Target, a DUF1823 domain-containing protein from Synechococcales: MFIKNMYSPWPLSRDLFCKILSDQISDRFVCNLVWERIGYKAITNSGESNPAGPNTPRYWREKFPEAPQIISKRAASIHLTRSIPKEYKQSLKECLNFEGYSINQLYPRRTRRATAINWLLAWILMEGETIPQSGPLPVLNAAPVDPLKGHPGDPEIF

Starting binder, a nanobody: AVQLQASGGGFVQPGGSLRLSCAASGFAVSKKTNGWFRQAPGKEREFVSAIDTRYGELYYADSVKGRFTISRDNSKNTVYLQMNSLRAEDTATYYCAAPGYFAITAERYKYWGQGTQVTVSS

Backbone model:
Amino acid sequence: MFIKNMYSPWPLSRDLFCKILSDQISDRFVCNLVWERIGYKAITNSGESNPAGPNTPRYWREKFPEAPQIISKRAASIHLTRSIPKEYKQSLKECLNFEGYSINQLYPRRTRRATAINWLLAWILMEGETIPQSGPLPVLNAAPVDPLKGHPGDPEIF
Amino acid sequence: AVQLQASGGGFVQPGGSLRLSCAASGFAVSKKTNGWFRQAPGKEREFVSAIDTRYGELYYADSVKGRFTISRDNSKNTVYLQMNSLRAEDTATYYCAAPGYFAITAERYKYWGQGTQVTVSS
């Protein structure tokens, strides 16, 4: 009696990743893609926190008992980067042909979103799945005019 | 094709020991979390133990902690569960399994071996 339909993360797609790389998706949405896969619980109507769930690995739950801001907080971003297995550290290039941002366009918010995509690609590969070209997208935002800024409601970068 | 084959079950007296083996094919045990679950008649399948790929971290259900030890042999592509100080309540069919990413709940496990029966009787 396996209950598969109780875990239903947002479907990943190449199109979704391209929109993230193009600064059209909020930090919070990207964080949620990662948090639900690590096993952090969804926010309840009464709460602001995303506590670790039973499937959250010890590596995450011991340092971050609440879901961390993996894009806005440098310490959490480093923790995410270190969690990507060595064999998957080049997944952005190998799966998406993403060669990186030019040196003039390396901003922490941007690069940390790209790291989150690399982690999600590693997750797909560990699941033994392939990435579809298209899938559901959230409501998109225009890329910020100033690339140093996030979208409305995105936390300040630290 | 991914396959898992559990073996090593049997009859044992309380206080005794058994070692279960899970031979894997179609993936390297070093590259996936590997877990053991058990199911007694009339009960739901429950988590017993897992070994995490990234840091080799070991997980145990509270009911088996200190008595059971999970390990793996990468050269044989095999995961083991050493079960010591066995009790009547350890009587169950034992399953080895693997998820995609890390998990300790059965619904996240995609690949399951056939069960091996462990019977602890006084």

The site combines a target loop, Pro54 to Pro57, with helical residues including Arg58, Tyr59, Ser83, Glu87, Trp119, Trp123, Met126 and Glu127. Numbering is sequential along each chain and follows no antibody scheme. All structures and outcomes here are computed, and none is measured.

## Trial 1: position 107

The replacement is glutamate 107 to leucine in the binder's CDR3, where the glutamate only grazes target Asn55. The variant is predicted to bind far more weakly than the running best, here the starting design. No reliable pose emerges, and so faint a contact does not explain the loss.

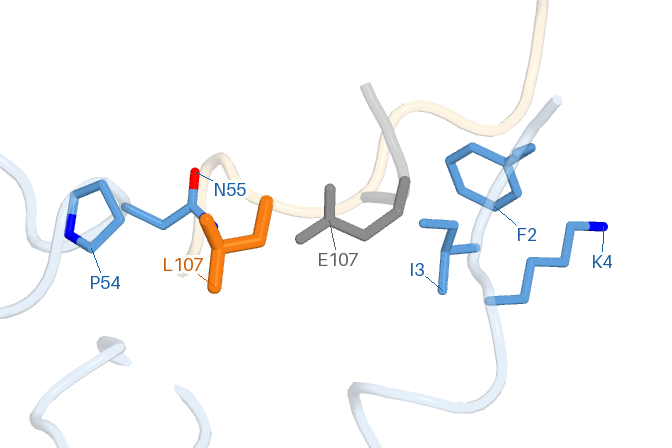
Glutamate 107 (gray) to leucine (orange), overlaid on the earlier pose, with target Pro54 and Asn55 (blue). Here and below, any dashes link polar atoms that lie close in one sampled model; some don't hold up in repeat predictions, and the text doesn't count them.

## Trial 2: position 32

Lysine 32 to phenylalanine changes a CDR1 residue that hydrogen-bonds to the backbone of target Met126. The modeled complex suggests much looser binding. The ring rests on Met126 but cannot donate that bond, and binder Lys110 loses its salt bridge to target Glu127. These losses probably outweigh contacts gained elsewhere.

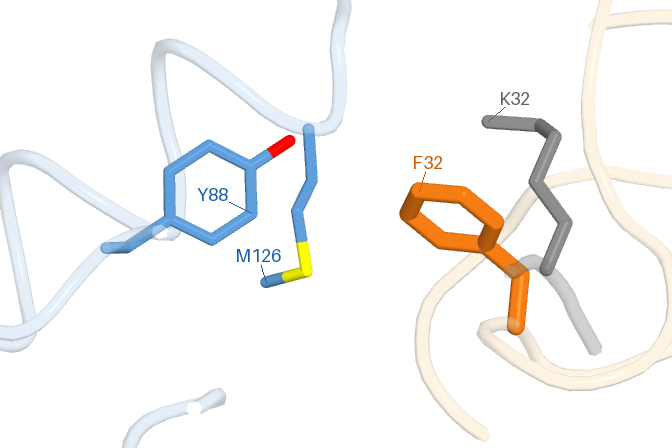
Lysine 32 to phenylalanine, with target Tyr88 and Met126.

## Trial 3: position 103

Alanine 103 to isoleucine enlarges a CDR3 residue that brushes target Asn55. Predicted affinity is down. Ile103 gains a backbone hydrogen bond to Asn55 and meets target Pro57, but the pose shifts and binder Tyr101 leaves target Pro57 and Trp119. The branched side chain may be too bulky here.

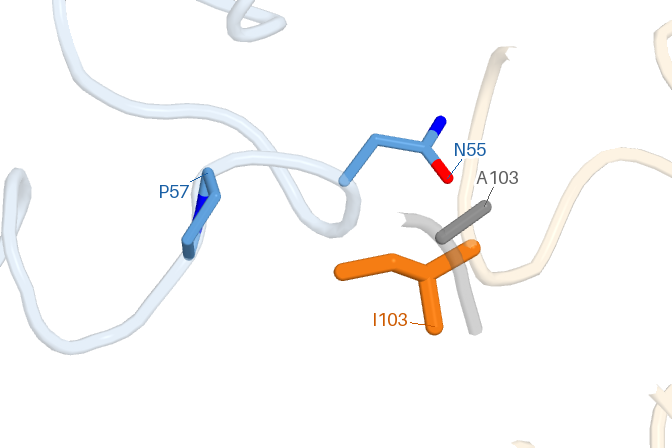
Alanine 103 to isoleucine, with target Asn55 and Pro57.

## Trial 4: position 57

Glutamate 57 to aspartate shortens a CDR2 side chain salt-bridged to target Arg58. The variant is predicted to bind more strongly, and it becomes the running best. Asp57 keeps the charge but lies against Arg58 without the bridge, so the contacts leave the gain unexplained.

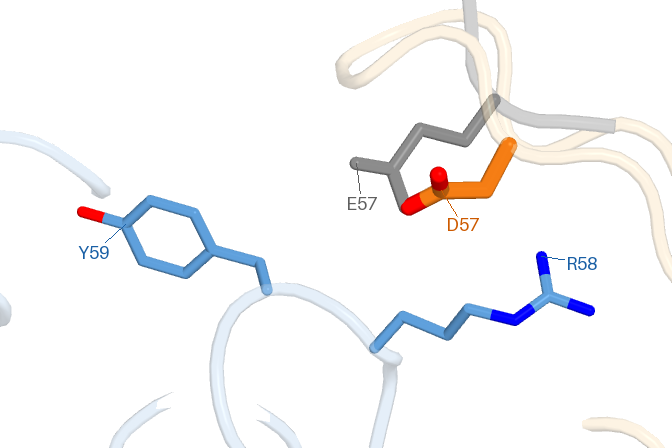
Glutamate 57 to aspartate, with target Arg58 and Tyr59.

## Trial 5: position 111

Tyrosine 111 to tryptophan alters a CDR3 residue hydrogen-bonded to the backbone of target Glu127. The model suggests tighter binding, and the replacement is carried forward. Trp111 now packs against Glu127, as does binder Lys110. The broader ring plausibly covers enough surface to repay the lost bond.

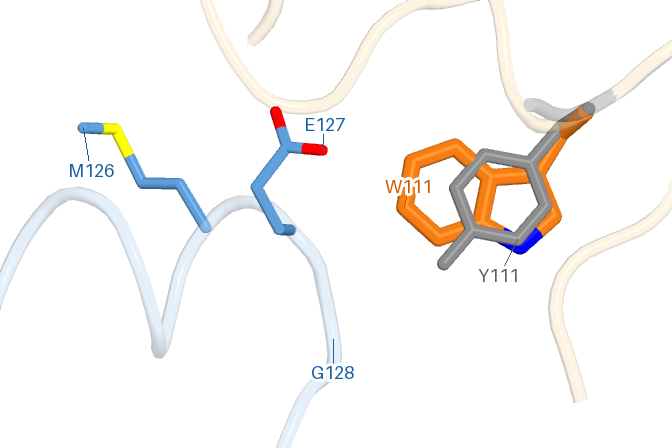
Tyrosine 111 to tryptophan, with target Met126, Glu127 and Gly128.

## Trial 6: positions 99 and 111

This CDR3 trial pairs proline 99 to threonine with tryptophan 111 to tyrosine. The proline has no lasting contact, while the tryptophan rests on target Glu127. Predicted affinity is about level, and the running best stands. Thr99 hydrogen-bonds to Glu127 and Tyr111 to its backbone, but binder Lys110 loses its packing and salt bridge there. Gains and losses may cancel.

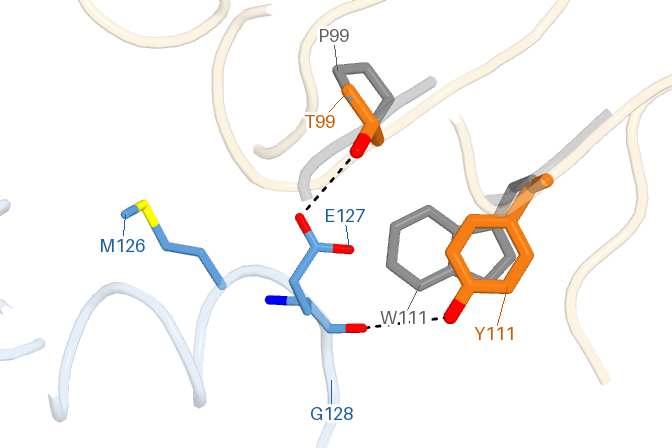
Proline 99 to threonine and tryptophan 111 to tyrosine, around target Glu127.

## Trial 7: position 58

Leucine 58 to threonine changes a CDR2 residue whose backbone hydrogen-bonds to target Arg58. Binding is expected to be on par with the running best, which keeps leucine. The bond survives, likely because it needs no particular side chain.

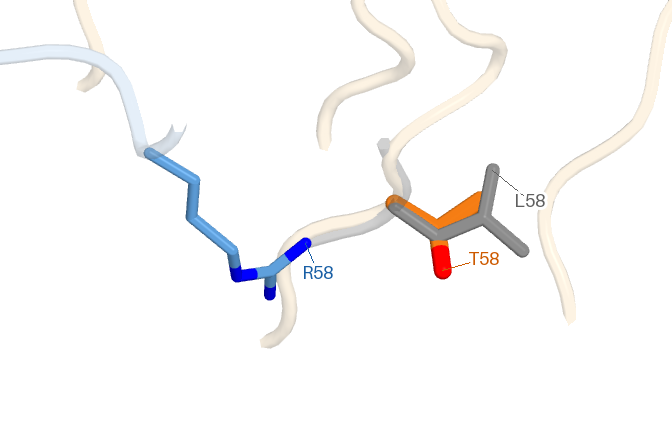
Leucine 58 to threonine, with target Arg58.

## Trial 8: positions 55 and 108

Tyrosine 55 to valine in CDR2 accompanies arginine 108 to histidine in CDR3. The tyrosine lies against target Tyr59. The arginine touches target Tyr7 and Asn55 and hydrogen-bonds to the target backbone at Glu36 and Arg37. Modeling suggests far looser binding. The variant cannot be placed with confidence, and neither replacement can be blamed alone.

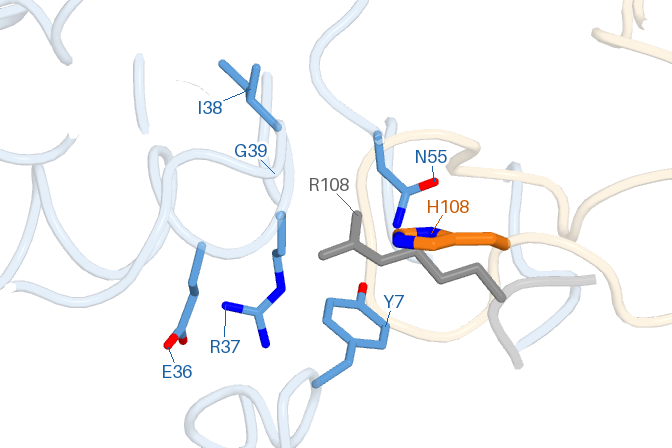
Arginine 108 to histidine, overlaid on the earlier pose, with target Tyr7, Glu36, Arg37 and Asn55.

## Trial 9: position 55

Tyrosine 55 to methionine removes the same CDR2 ring from target Tyr59. Expected affinity is roughly unchanged, and the tyrosine stays. Met55 finds no steady partner, and binder Arg108 loses its bonds to the target backbone, suggesting that neither those bonds nor the ring is essential.

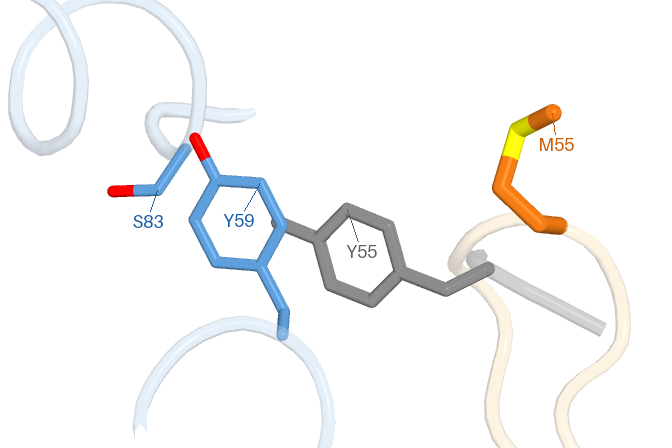
Tyrosine 55 to methionine, with target Tyr59 and Ser83.

## Trial 10: position 102

Phenylalanine 102 to tyrosine adds a hydroxyl to a CDR3 ring lying along target Asn55, Thr56 and Pro57. The variant is expected to bind more weakly than the running best. The ring keeps its partners, but binder Leu58 loses its bond to target Arg58, and binder Tyr59 its packing there. Accommodating the hydroxyl may disturb CDR2.

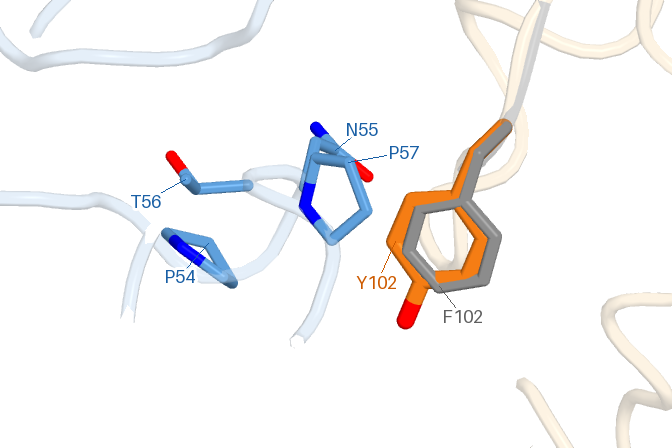
Phenylalanine 102 to tyrosine, with target Pro54 through Pro57.

## Trial 11: positions 57 and 100

Aspartate 57 to asparagine in CDR2 comes with glycine 100 to leucine in CDR3. The aspartate touches target Arg58, and the glycine backbone hydrogen-bonds to target Glu127. The modeled complex points to much looser binding. Both contacts vanish as the pose shifts, and Leu100 meets target Glu129. Crowding at 100 or lost charge at 57 could each contribute.

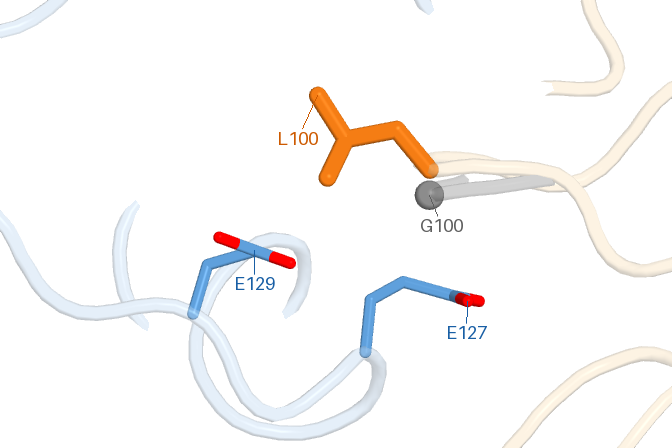
Glycine 100 to leucine, with the old binder overlaid on the new pose near target Glu127 and Glu129.

## Trial 12: position 59

Tyrosine 59 to threonine removes a CDR2 side chain that rests against target Arg58 and hydrogen-bonds to its backbone. Predicted affinity is sharply down. Thr59 holds no steady contact, the binder shifts, and its Leu58 loses the bond to Arg58. Threonine is probably too short to anchor this edge.

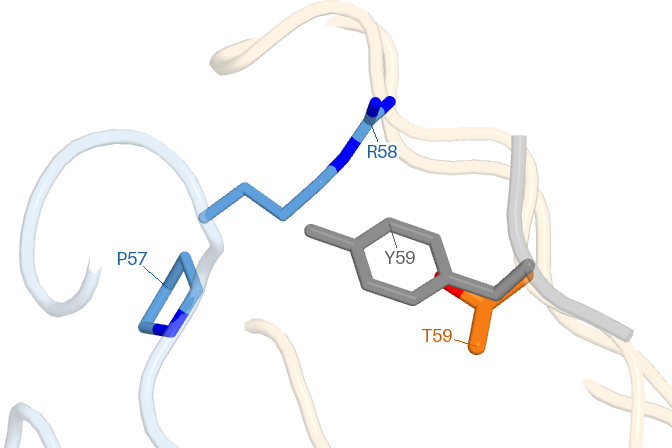
Tyrosine 59 to threonine, with target Pro57 and Arg58.

## Trial 13: positions 54 and 99

Arginine 54 to isoleucine in CDR2 joins proline 99 to valine in CDR3. The arginine touches target Pro85 and hydrogen-bonds to the backbone of target Ser83, while the binder proline has no stable partner. The variant is predicted to bind more strongly, and both replacements enter the running best.

Ile54 nestles among target Tyr59, Ser83 and Pro85, Val99 skims target Glu127, and binder Lys31 gains a salt bridge to target Glu87. A nonpolar side chain plausibly suits the target's tyrosine and proline rings, though the trial does not separate the two replacements.

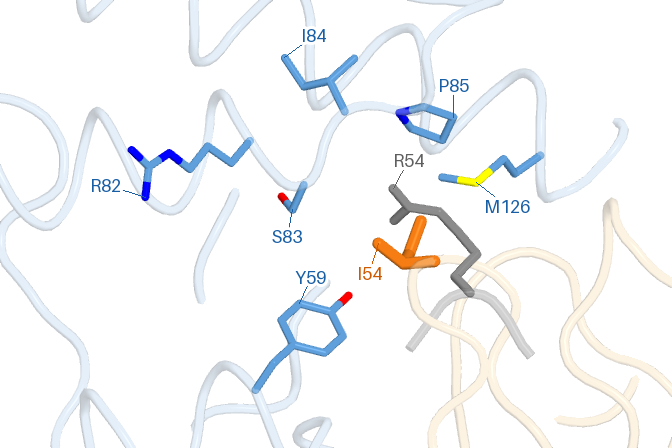
Arginine 54 to isoleucine, with target Tyr59, Ser83 and Pro85.

## Trial 14: position 31

Lysine 31 to serine removes the CDR1 charge paired with target Glu87. The model suggests essentially unchanged binding, and the lysine stays. Ser31 makes no lasting contact, so the bridge seems to add little, as is common where water competes for charges.

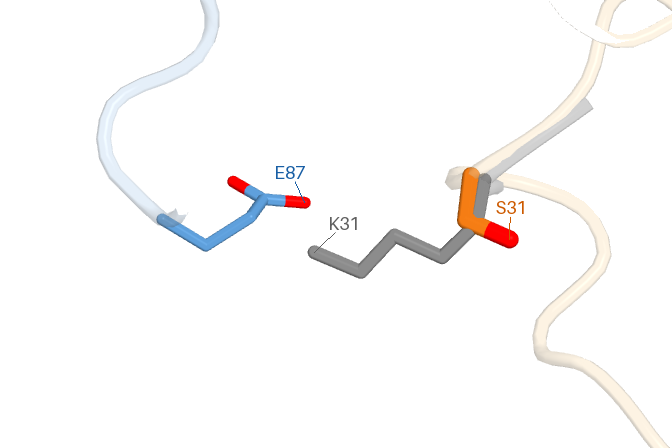
Lysine 31 to serine, with target Glu87.

## Trial 15: positions 103 and 108

Alanine 103 to glycine and arginine 108 to leucine change CDR3 residues touching target Asn55 and Tyr7, respectively. Computed affinity is about flat, and neither is kept. Gly103 hardly reaches Asn55, while Leu108 settles against it, perhaps compensating for the missing methyl group.

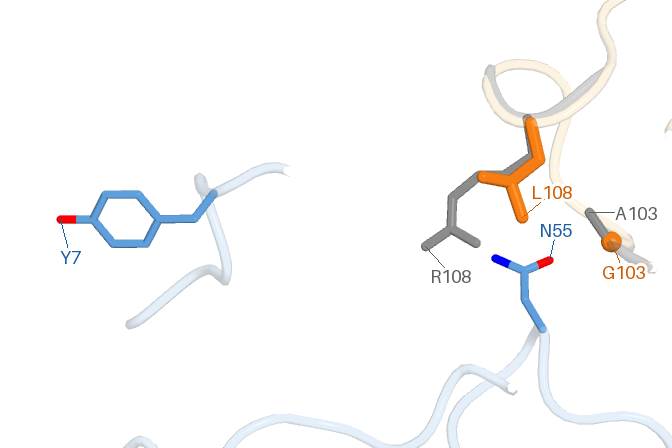
Alanine 103 to glycine and arginine 108 to leucine, with target Tyr7 and Asn55.

## Trial 16: position 101

Tyrosine 101 to phenylalanine removes a CDR3 hydroxyl. The tyrosine sits against target Pro57, Trp119 and Trp123 and hydrogen-bonds to target Tyr59 and Trp60. Binding is predicted to be on par with the running best, which keeps tyrosine. Phe101 retains the packing and a backbone bond to target Glu127, and also reaches target Ile38. The ring likely matters more than its hydroxyl.

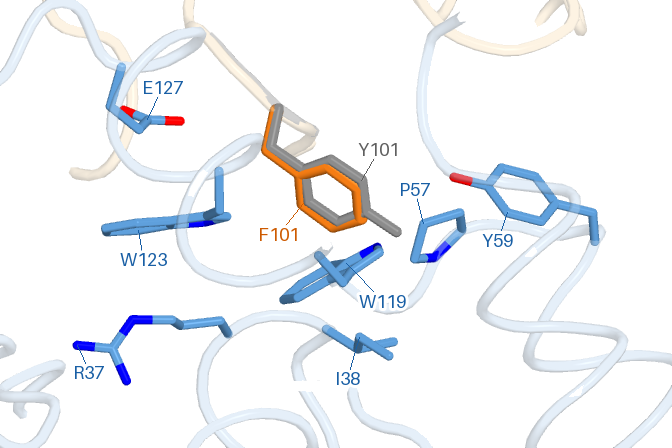
Tyrosine 101 to phenylalanine, with target Ile38, Pro57, Trp119 and Trp123.

## The resulting design

The overall best carries arginine 54 to isoleucine, glutamate 57 to aspartate, proline 99 to valine and tyrosine 111 to tryptophan. It is predicted to bind far more strongly than the start.

Its sequence: AVQLQASGGGFVQPGGSLRLSCAASGFAVSKKTNGWFRQAPGKEREFVSAIDTIYGDLYYADSVKGRFTISRDNSKNTVYLQMNSLRAEDTATYYCAAVGYFAITAERYKWWGQGTQVTVSS

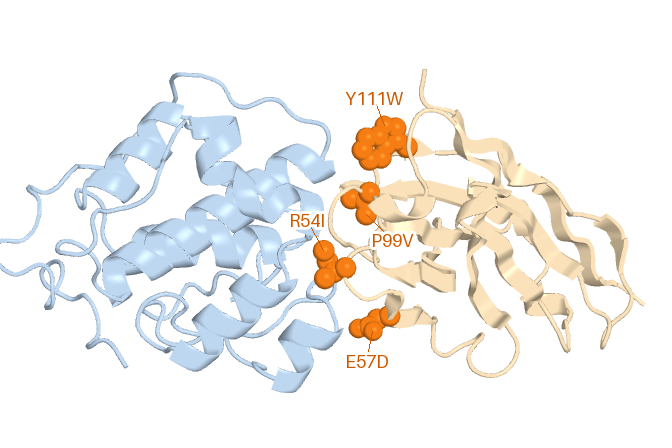
The final complex, with the target pale blue, the binder pale orange and the side chains that differ from the start as orange spheres.

In the binder's CDR3, the predictions favor an aromatic ring at 101 against the target's tryptophans, phenylalanine over tyrosine at 102, a small residue at 103, and tryptophan at 111 beside target Glu127. Binder Ile104 and Thr105 hold target Asn55, and binder Lys110 pairs with target Glu127 and Glu129, though no trial varies them.

Elsewhere on the binder, they favor lysine at 32 for the backbone of target Met126, tyrosine at 59 for target Arg58, aspartate at 57, and nonpolar Ile54 together with Val99. Positions 31, 55 and 58 each tolerate the single replacement tried.

The predictions argue against phenylalanine at 32, a short side chain at 59, bulk at 103 and leucine at 107, as well as the pairs Val55 with His108 and Asn57 with Leu100. Every variant that shifts the pose is predicted to bind more weakly, even when it gains new contacts.